Biochemist: The target is a bacterial bifunctional deaminase-reductase C-terminal domain-containing protein from Actinomycetota.

Target sequence: MGQIVFDTATTLNGWIADENNSLAWLFAVDQGGLPESGLVPTEATVMVEGSTTYQWVIETESILDHPEKWQQFYGDKPTFVFTTRELPVPAGADVRFVSGSVLDVLPTIEEAAGAGDIWVVGGGDLAGQFLDAGALDEIRLSVAPVALAGGAPLLPRCIGADRLRLVSAAAHGQFARLVYTVTSPE

Starting minibinder sequence: SEKYLELMREMFRKLANGGSDDQEEFFRIMDEFFRKLREAGEATPEIVQEVYMFLLKYFSIALGN

Co-folded model of the target and the binder:
Amino acid sequence: MGQIVFDTATTLNGWIADENNSLAWLFAVDQGGLPESGLVPTEATVMVEGSTTYQWVIETESILDHPEKWQQFYGDKPTFVFTTRELPVPAGADVRFVSGSVLDVLPTIEEAAGAGDIWVVGGGDLAGQFLDAGALDEIRLSVAPVALAGGAPLLPRCIGADRLRLVSAAAHGQFARLVYTVTSPE
Amino acid sequence: SEKYLELMREMFRKLANGGSDDQEEFFRIMDEFFRKLREAGEATPEIVQEVYMFLLKYFSIALGN
């Protein structure tokens, strides 16, 4: 089985989103370059996200009327959306609605991924649920040179240093790119 | 390439200067970027998907969930 990875950007002080609708603070940061930067897990074969992210994408891009845009965002990757609601699905999109605990759903997600990696896109609470289930293998961060007074927390969980091992730290433009492995409690 | 990086910086500058405050403007700026990328001969399917996935990462940040 591949790795289950939470790969996201954060402010210096641990916020993954602000209380406003603006992303200006993020886009002003020098990214260092794409696609050779390794800033996204392009090797992942499955994506997992919360319903808020899914709804924003389909509403913002008019994807239901222009389903080819789904391909541009998600490609052919099966996309699991944690929700209890019935939400529309763009024509041709491989969207799979799931609910309940991560432990109950994990076998279905892993079967879809095969040998490939699984990208938990976000948010922080969903990534925390994977952590709670012992199902999160890596945390990959792009730490922006920005601090915010509040917003959505990066990982709203308590986890000690005995469970996190730093694998790499490097500059990517003005971002600090950090990779941690998550060890199982033994 | 140098042209790819130049186009990325141009898109990010526009998004930083208010282009990310309105969803319709955000989409217009993205479409302009991809059009210019195609015209420059730099728009392989892999690059296009990676840039969209990268922008999705930022959208996930903005939504907080």

Structural biologist: All structures and binding changes here are computed predictions, not laboratory measurements.

Biochemist: Does Y4L improve complementarity with the target?

Structural biologist: No, predicted binding is essentially unchanged. Tyr4, in the binder's first helix, rests against target Leu34 and Pro35 and hydrogen-bonds to the Leu34 backbone. Leucine keeps only the Leu34 packing, suggesting that the rest is dispensable. The starting design remains the incumbent, the best so far and the basis for each new mutant.

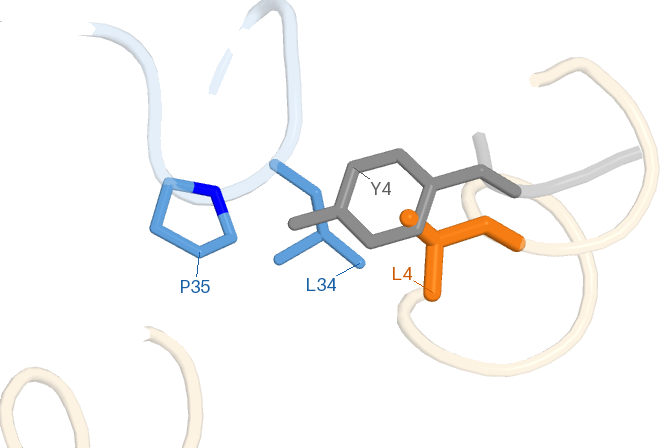
Y4L is shown with the old side chain in gray, the new one in orange, and target Leu34 and Pro35 in blue. Throughout, dashed lines are the polar contacts of just the one model drawn; the description keeps to bonds found in a majority of the models.

Biochemist: What does M30G do to the strength of the complex?

Structural biologist: Nothing notable in the prediction, so the incumbent stays. Met30, in the binder's second helix, only grazes target Phe73, and glycine has no lasting contact, so there is probably little to lose.

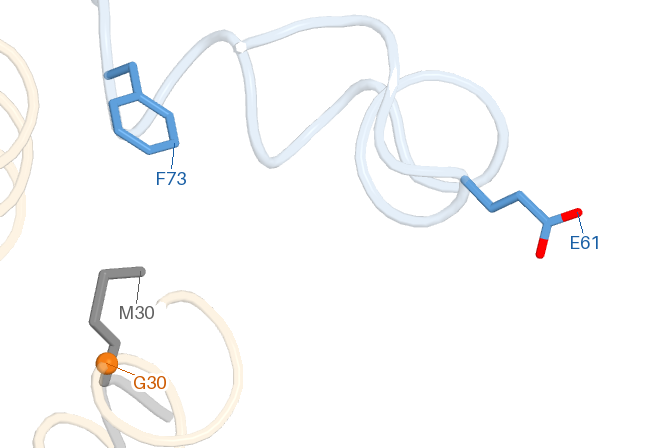
M30G is shown with target Glu61 and Phe73.

Biochemist: Is binding impaired by L56M?

Structural biologist: No, it's predicted to be preserved. Leu56, in the binder's third helix, lies against target Tyr74, whereas methionine just brushes Tyr74 and Trp56. A more flexible hydrophobic side chain seems acceptable, but the incumbent keeps leucine.

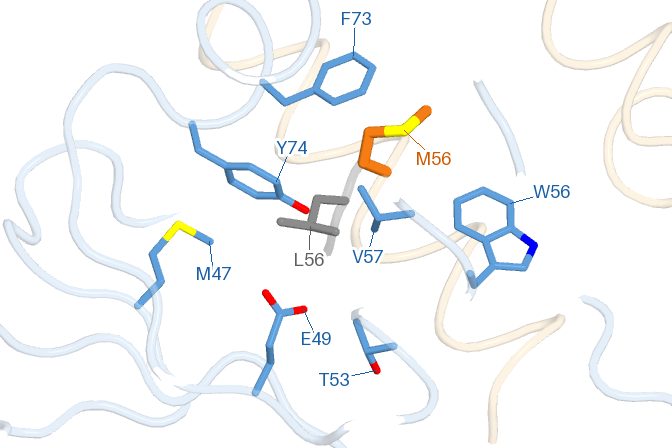
L56M is shown among target residues including Trp56, Phe73 and Tyr74.

Biochemist: Would you classify Y58M as affinity-enhancing, affinity-reducing or neutral?

Structural biologist: Neutral, as modelled, and it isn't kept. At this third-helix position, tyrosine and methionine both meet target Ala9, Leu26 and Phe27. That nonpolar patch apparently doesn't require an aromatic partner.

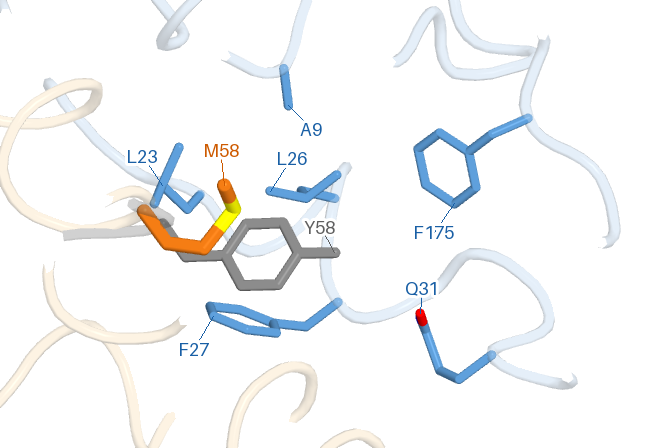
Y58M is shown with target residues including Ala9, Leu26 and Phe27.

Biochemist: Which direction does binding move with F27S/I61A?

Structural biologist: Upward, by prediction, making this mutant the incumbent. The binder's Phe27, in helix two, has no stable target contact, while serine hydrogen-bonds to the backbone of target Thr60. Binder Phe26 also settles against that threonine. In helix three, Ala61 touches target Ile16 just as isoleucine does. The new polar contact or the reduced bulk could help, but the mutations come together, so neither can take the credit.

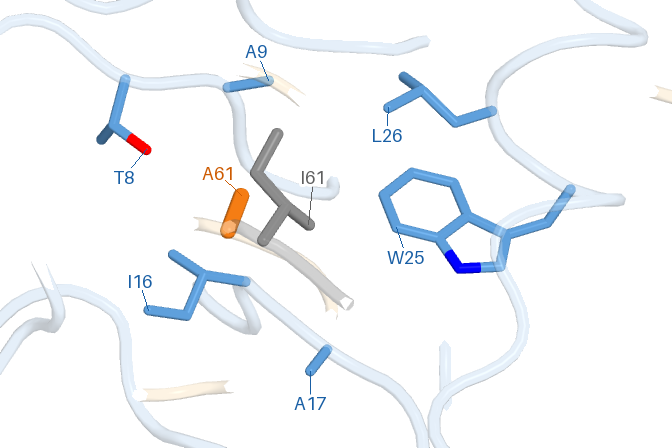
I61A is shown with target residues including Ala9, Ile16 and Trp25.

Biochemist: Suppose K57E were present. Would this become a poorer binder?

Structural biologist: No, it's expected to be about as good, and the incumbent stands. Lys57, in the binder's third helix, forms a salt bridge with target Asp7 and hydrogen bonds with Ser142 and the Leu39 backbone, but sits near the target's positive Arg177. Glutamate keeps the packing, bonds to the target's Thr8 backbone instead, and puts like charge beside Asp7. Each charge has an unfavorable neighbor, which may partly explain the tie.

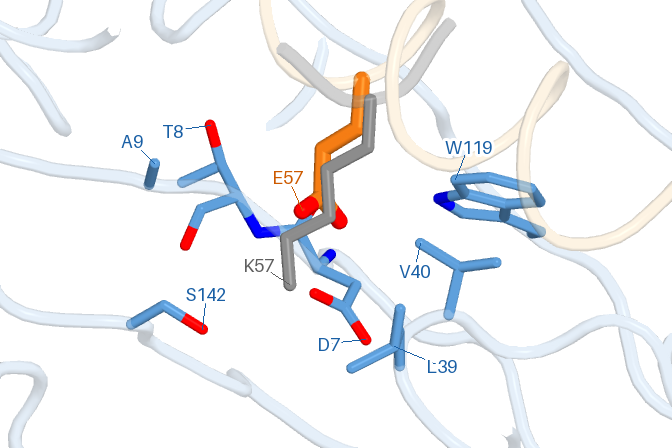
K57E is shown with target residues including Asp7, Thr8 and Trp119.

Biochemist: Does F26A improve the fit at the interface?

Structural biologist: Yes, computed binding improves, and the mutation is carried forward. Binder Phe26, in helix two, leans on target Trp56 and Thr60, and alanine gives that up. However, binder Met30 now reaches target Trp56, binder Phe34 meets target Phe73, and binder Asp31 forms a salt bridge with target Lys69. Removing the ring may let the rest of the helix seat better.

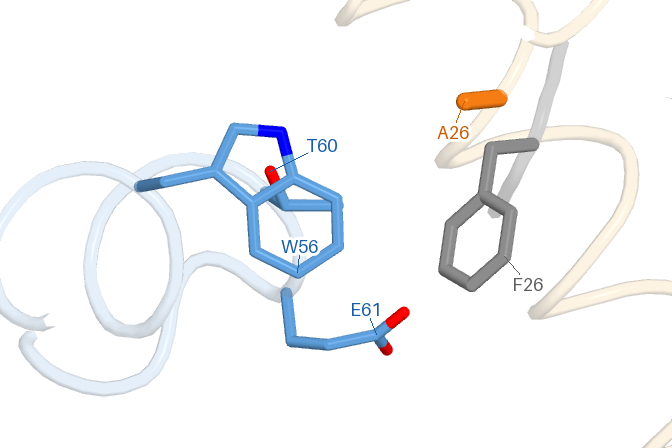
F26A is shown with target Trp56, Thr60 and Glu61.

Biochemist: What does F54L do to the strength of the complex?

Structural biologist: It's predicted to strengthen it, giving a new incumbent. Phe54, in the binder's third helix, contacts target Leu34 and Val40, and leucine retains only Val40. Elsewhere, binder Arg9 gains a salt bridge to target Asp30 and binder Tyr52 a hydrogen bond to target Gln72, while other contacts lapse, including binder Met30 with target Trp56. The smaller hydrophobic residue perhaps allows a better overall fit.

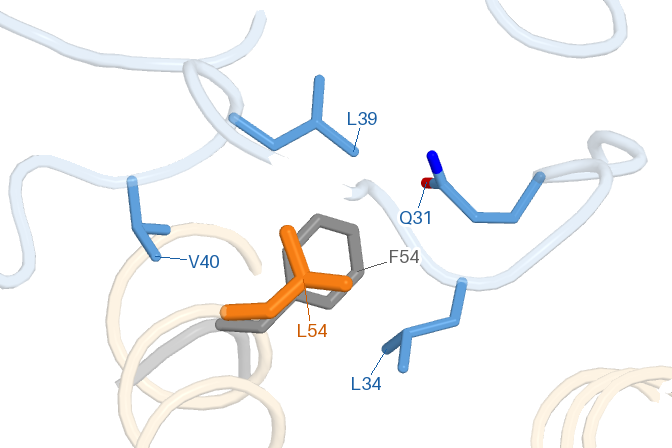
F54L is shown with target Gln31, Leu34, Leu39 and Val40.

Biochemist: Is binding impaired by L63I?

Structural biologist: Yes, it's impaired in the prediction, so leucine stays. Leu63, near the end of the binder's third helix, rests on target Trp56. Isoleucine keeps that contact and adds target Thr52, but binder Asn65 loses a hydrogen bond to target Thr53. Branching closer to the backbone may disturb how the binder's tail sits.

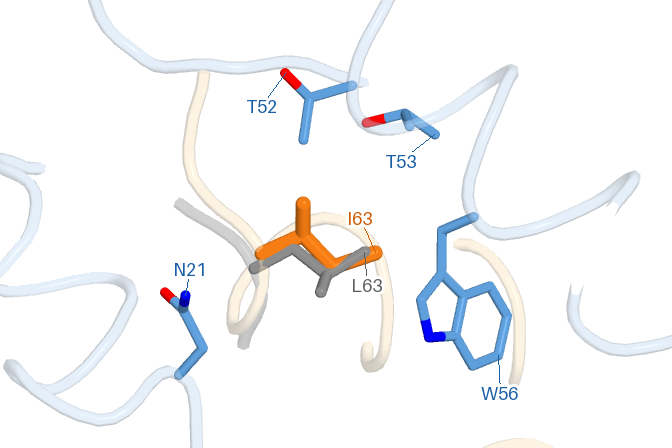
L63I is shown with target Asn21, Thr52, Thr53 and Trp56.

Biochemist: Is L5R/M53L affinity-enhancing, affinity-reducing or neutral?

Structural biologist: Neutral by computation, leaving the incumbent in place. In binder helix one, Leu5 skims target Gly32 and Gly33, and arginine finds no steady partner. In helix three, leucine preserves Met53's contacts with target Thr42 and Trp119, though not Val40, which may be enough.

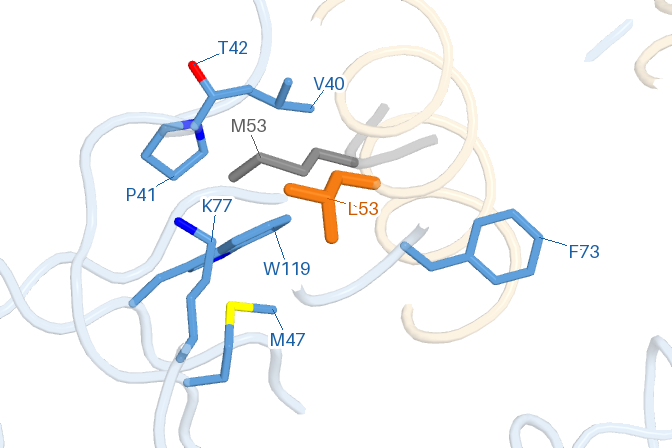
M53L is shown with target residues including Val40, Thr42 and Trp119.

Biochemist: Which way does binding move with M53T/S60I?

Structural biologist: Sharply downward in the prediction, so neither mutation is kept. Both lie in binder helix three. Thr53 holds on to target Val40 and Trp119 but loses Thr42. Binder Ser60 hydrogen-bonds to the target's own Thr53, whereas isoleucine only presses against that residue, along with target Val121 and Gly122. Shortening one side chain, or replacing a small polar one with nonpolar bulk, could be responsible. This mutant can't separate the two.

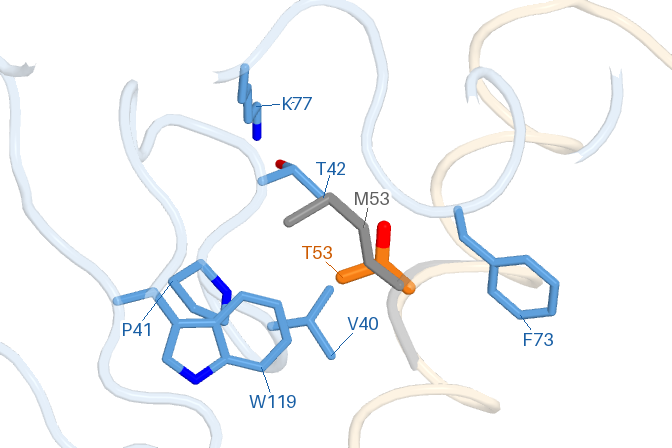
M53T is shown with target residues including Val40, Thr42 and Trp119.

Biochemist: Suppose the binder carried L15F. Would it bind more poorly?

Structural biologist: No, it's modelled as about equally good, and the incumbent holds. Either side chain at this first-helix position lies against target Phe27, so the ring seems to add little beyond leucine's hydrophobic contact.

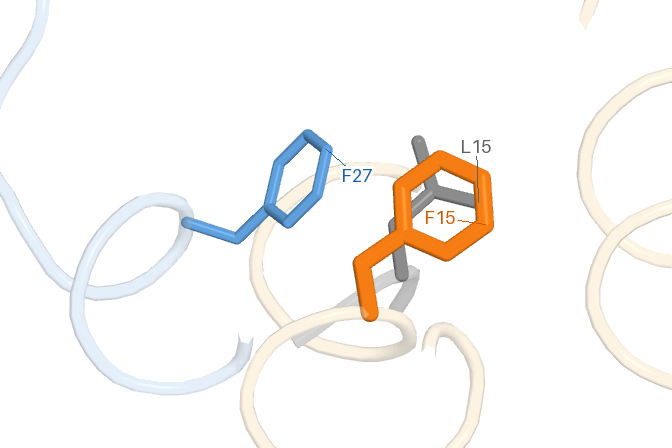
L15F is shown beside target Phe27.

Biochemist: Does E50Q improve complementarity?

Structural biologist: No, predicted binding worsens, and glutamate stays. Glu50, in binder helix three, sits against target Thr42, while glutamine makes only glancing contact with target Pro35, Val40 and Thr42. The salt bridge from binder Arg9 to target Asp30 also disappears. Glu50 has no salt bridge to the target itself, so the contacts don't explain why its charge would matter.

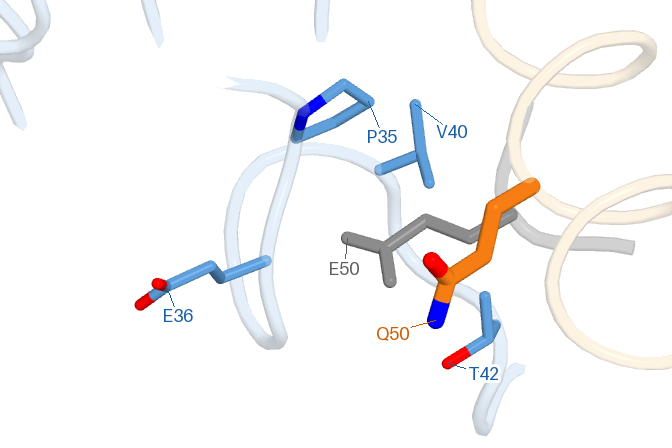
E50Q is shown with target Pro35, Glu36, Val40 and Thr42.

Biochemist: How does I47Y/S60V affect the strength of the complex?

Structural biologist: It weakens the modelled complex, so the incumbent remains. In binder helix three, Tyr47 reaches target Leu34, where isoleucine has no regular contact. Binder Val60 touches target Thr53 and Val121 but lacks serine's hydrogen bond. That echoes the mutant containing S60I and suggests a preference for serine, although neither mutant isolates position 60.

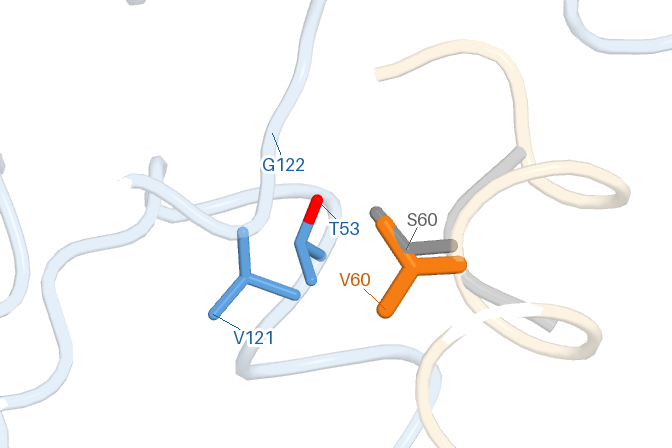
S60V is shown with target Thr53, Val121 and Gly122.

Biochemist: Does Y4L impair binding in the current incumbent?

Structural biologist: No, predicted binding is again preserved, and tyrosine stays. Here both side chains contact only target Leu34, consistent with this first-helix position supplying simple nonpolar contact.

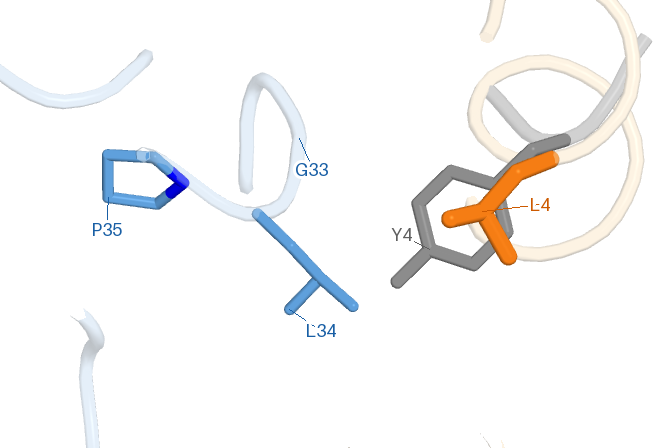
Y4L is shown with target Gly33, Leu34 and Pro35.

Biochemist: How would you classify Y52R/L55F for affinity?

Structural biologist: Affinity-reducing, by prediction, so it's set aside. Both mutations are in binder helix three. Arg52 keeps tyrosine's contacts with target Gln72 and Phe73 and adds a salt bridge to target Glu61, but approaches the target's positive Lys69. Phe55 rests on target Phe27, which leucine only grazes. Repulsion or crowding might outweigh these gains, though the contacts don't settle the cause.

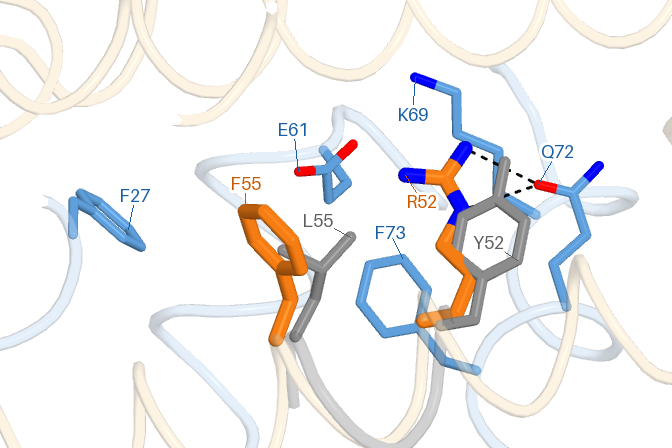
Y52R/L55F is shown with target Phe27, Glu61, Lys69, Gln72 and Phe73.

Biochemist: Which variant ranks highest overall?

Structural biologist: The one carrying F26A/F27S/F54L/I61A. It ranks far above the start in predicted binding, and its interface is modelled with confidence.

Its sequence is: SEKYLELMREMFRKLANGGSDDQEEASRIMDEFFRKLREAGEATPEIVQEVYMLLLKYFSAALGN

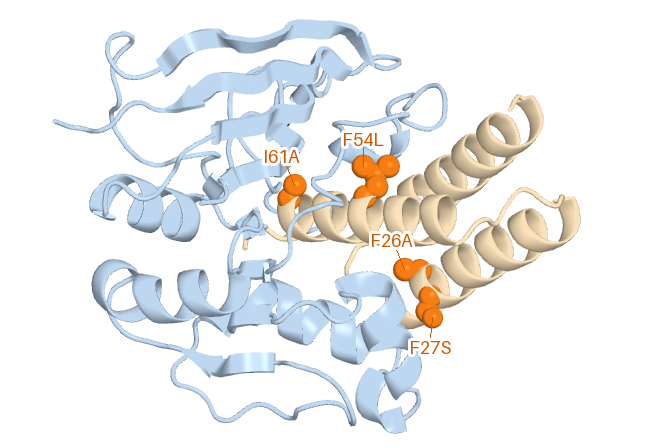
The whole final complex is shown with the target in pale blue, the binder in pale orange, and side chains that differ from the start as orange spheres.

Biochemist: What does this target want from a binder?

Structural biologist: The predictions favor a largely hydrophobic third helix. Binder Met53 and Leu54 cover target Val40, binder Tyr52 and Leu56 meet target Phe73, and binder Phe59 and Leu63 meet target Trp56. Binder Tyr58 joins Phe12, Leu15 and Ala16 of the first helix around target Phe27. Binder positions 4, 15, 56 and 58 accept the hydrophobic alternatives tried, and 57 takes either lysine or glutamate.

They also favor less bulk in places: alanine at binder position 26, leucine at 54, and serine at 27 together with alanine at 61. They favor keeping binder Glu50 and Leu63, and probably a small hydrogen-bonding side chain at 60, facing target Thr53. The changes to avoid are E50Q, L63I and the pairs I47Y/S60V, Y52R/L55F and especially M53T/S60I, all of which lower predicted binding even where they add contacts.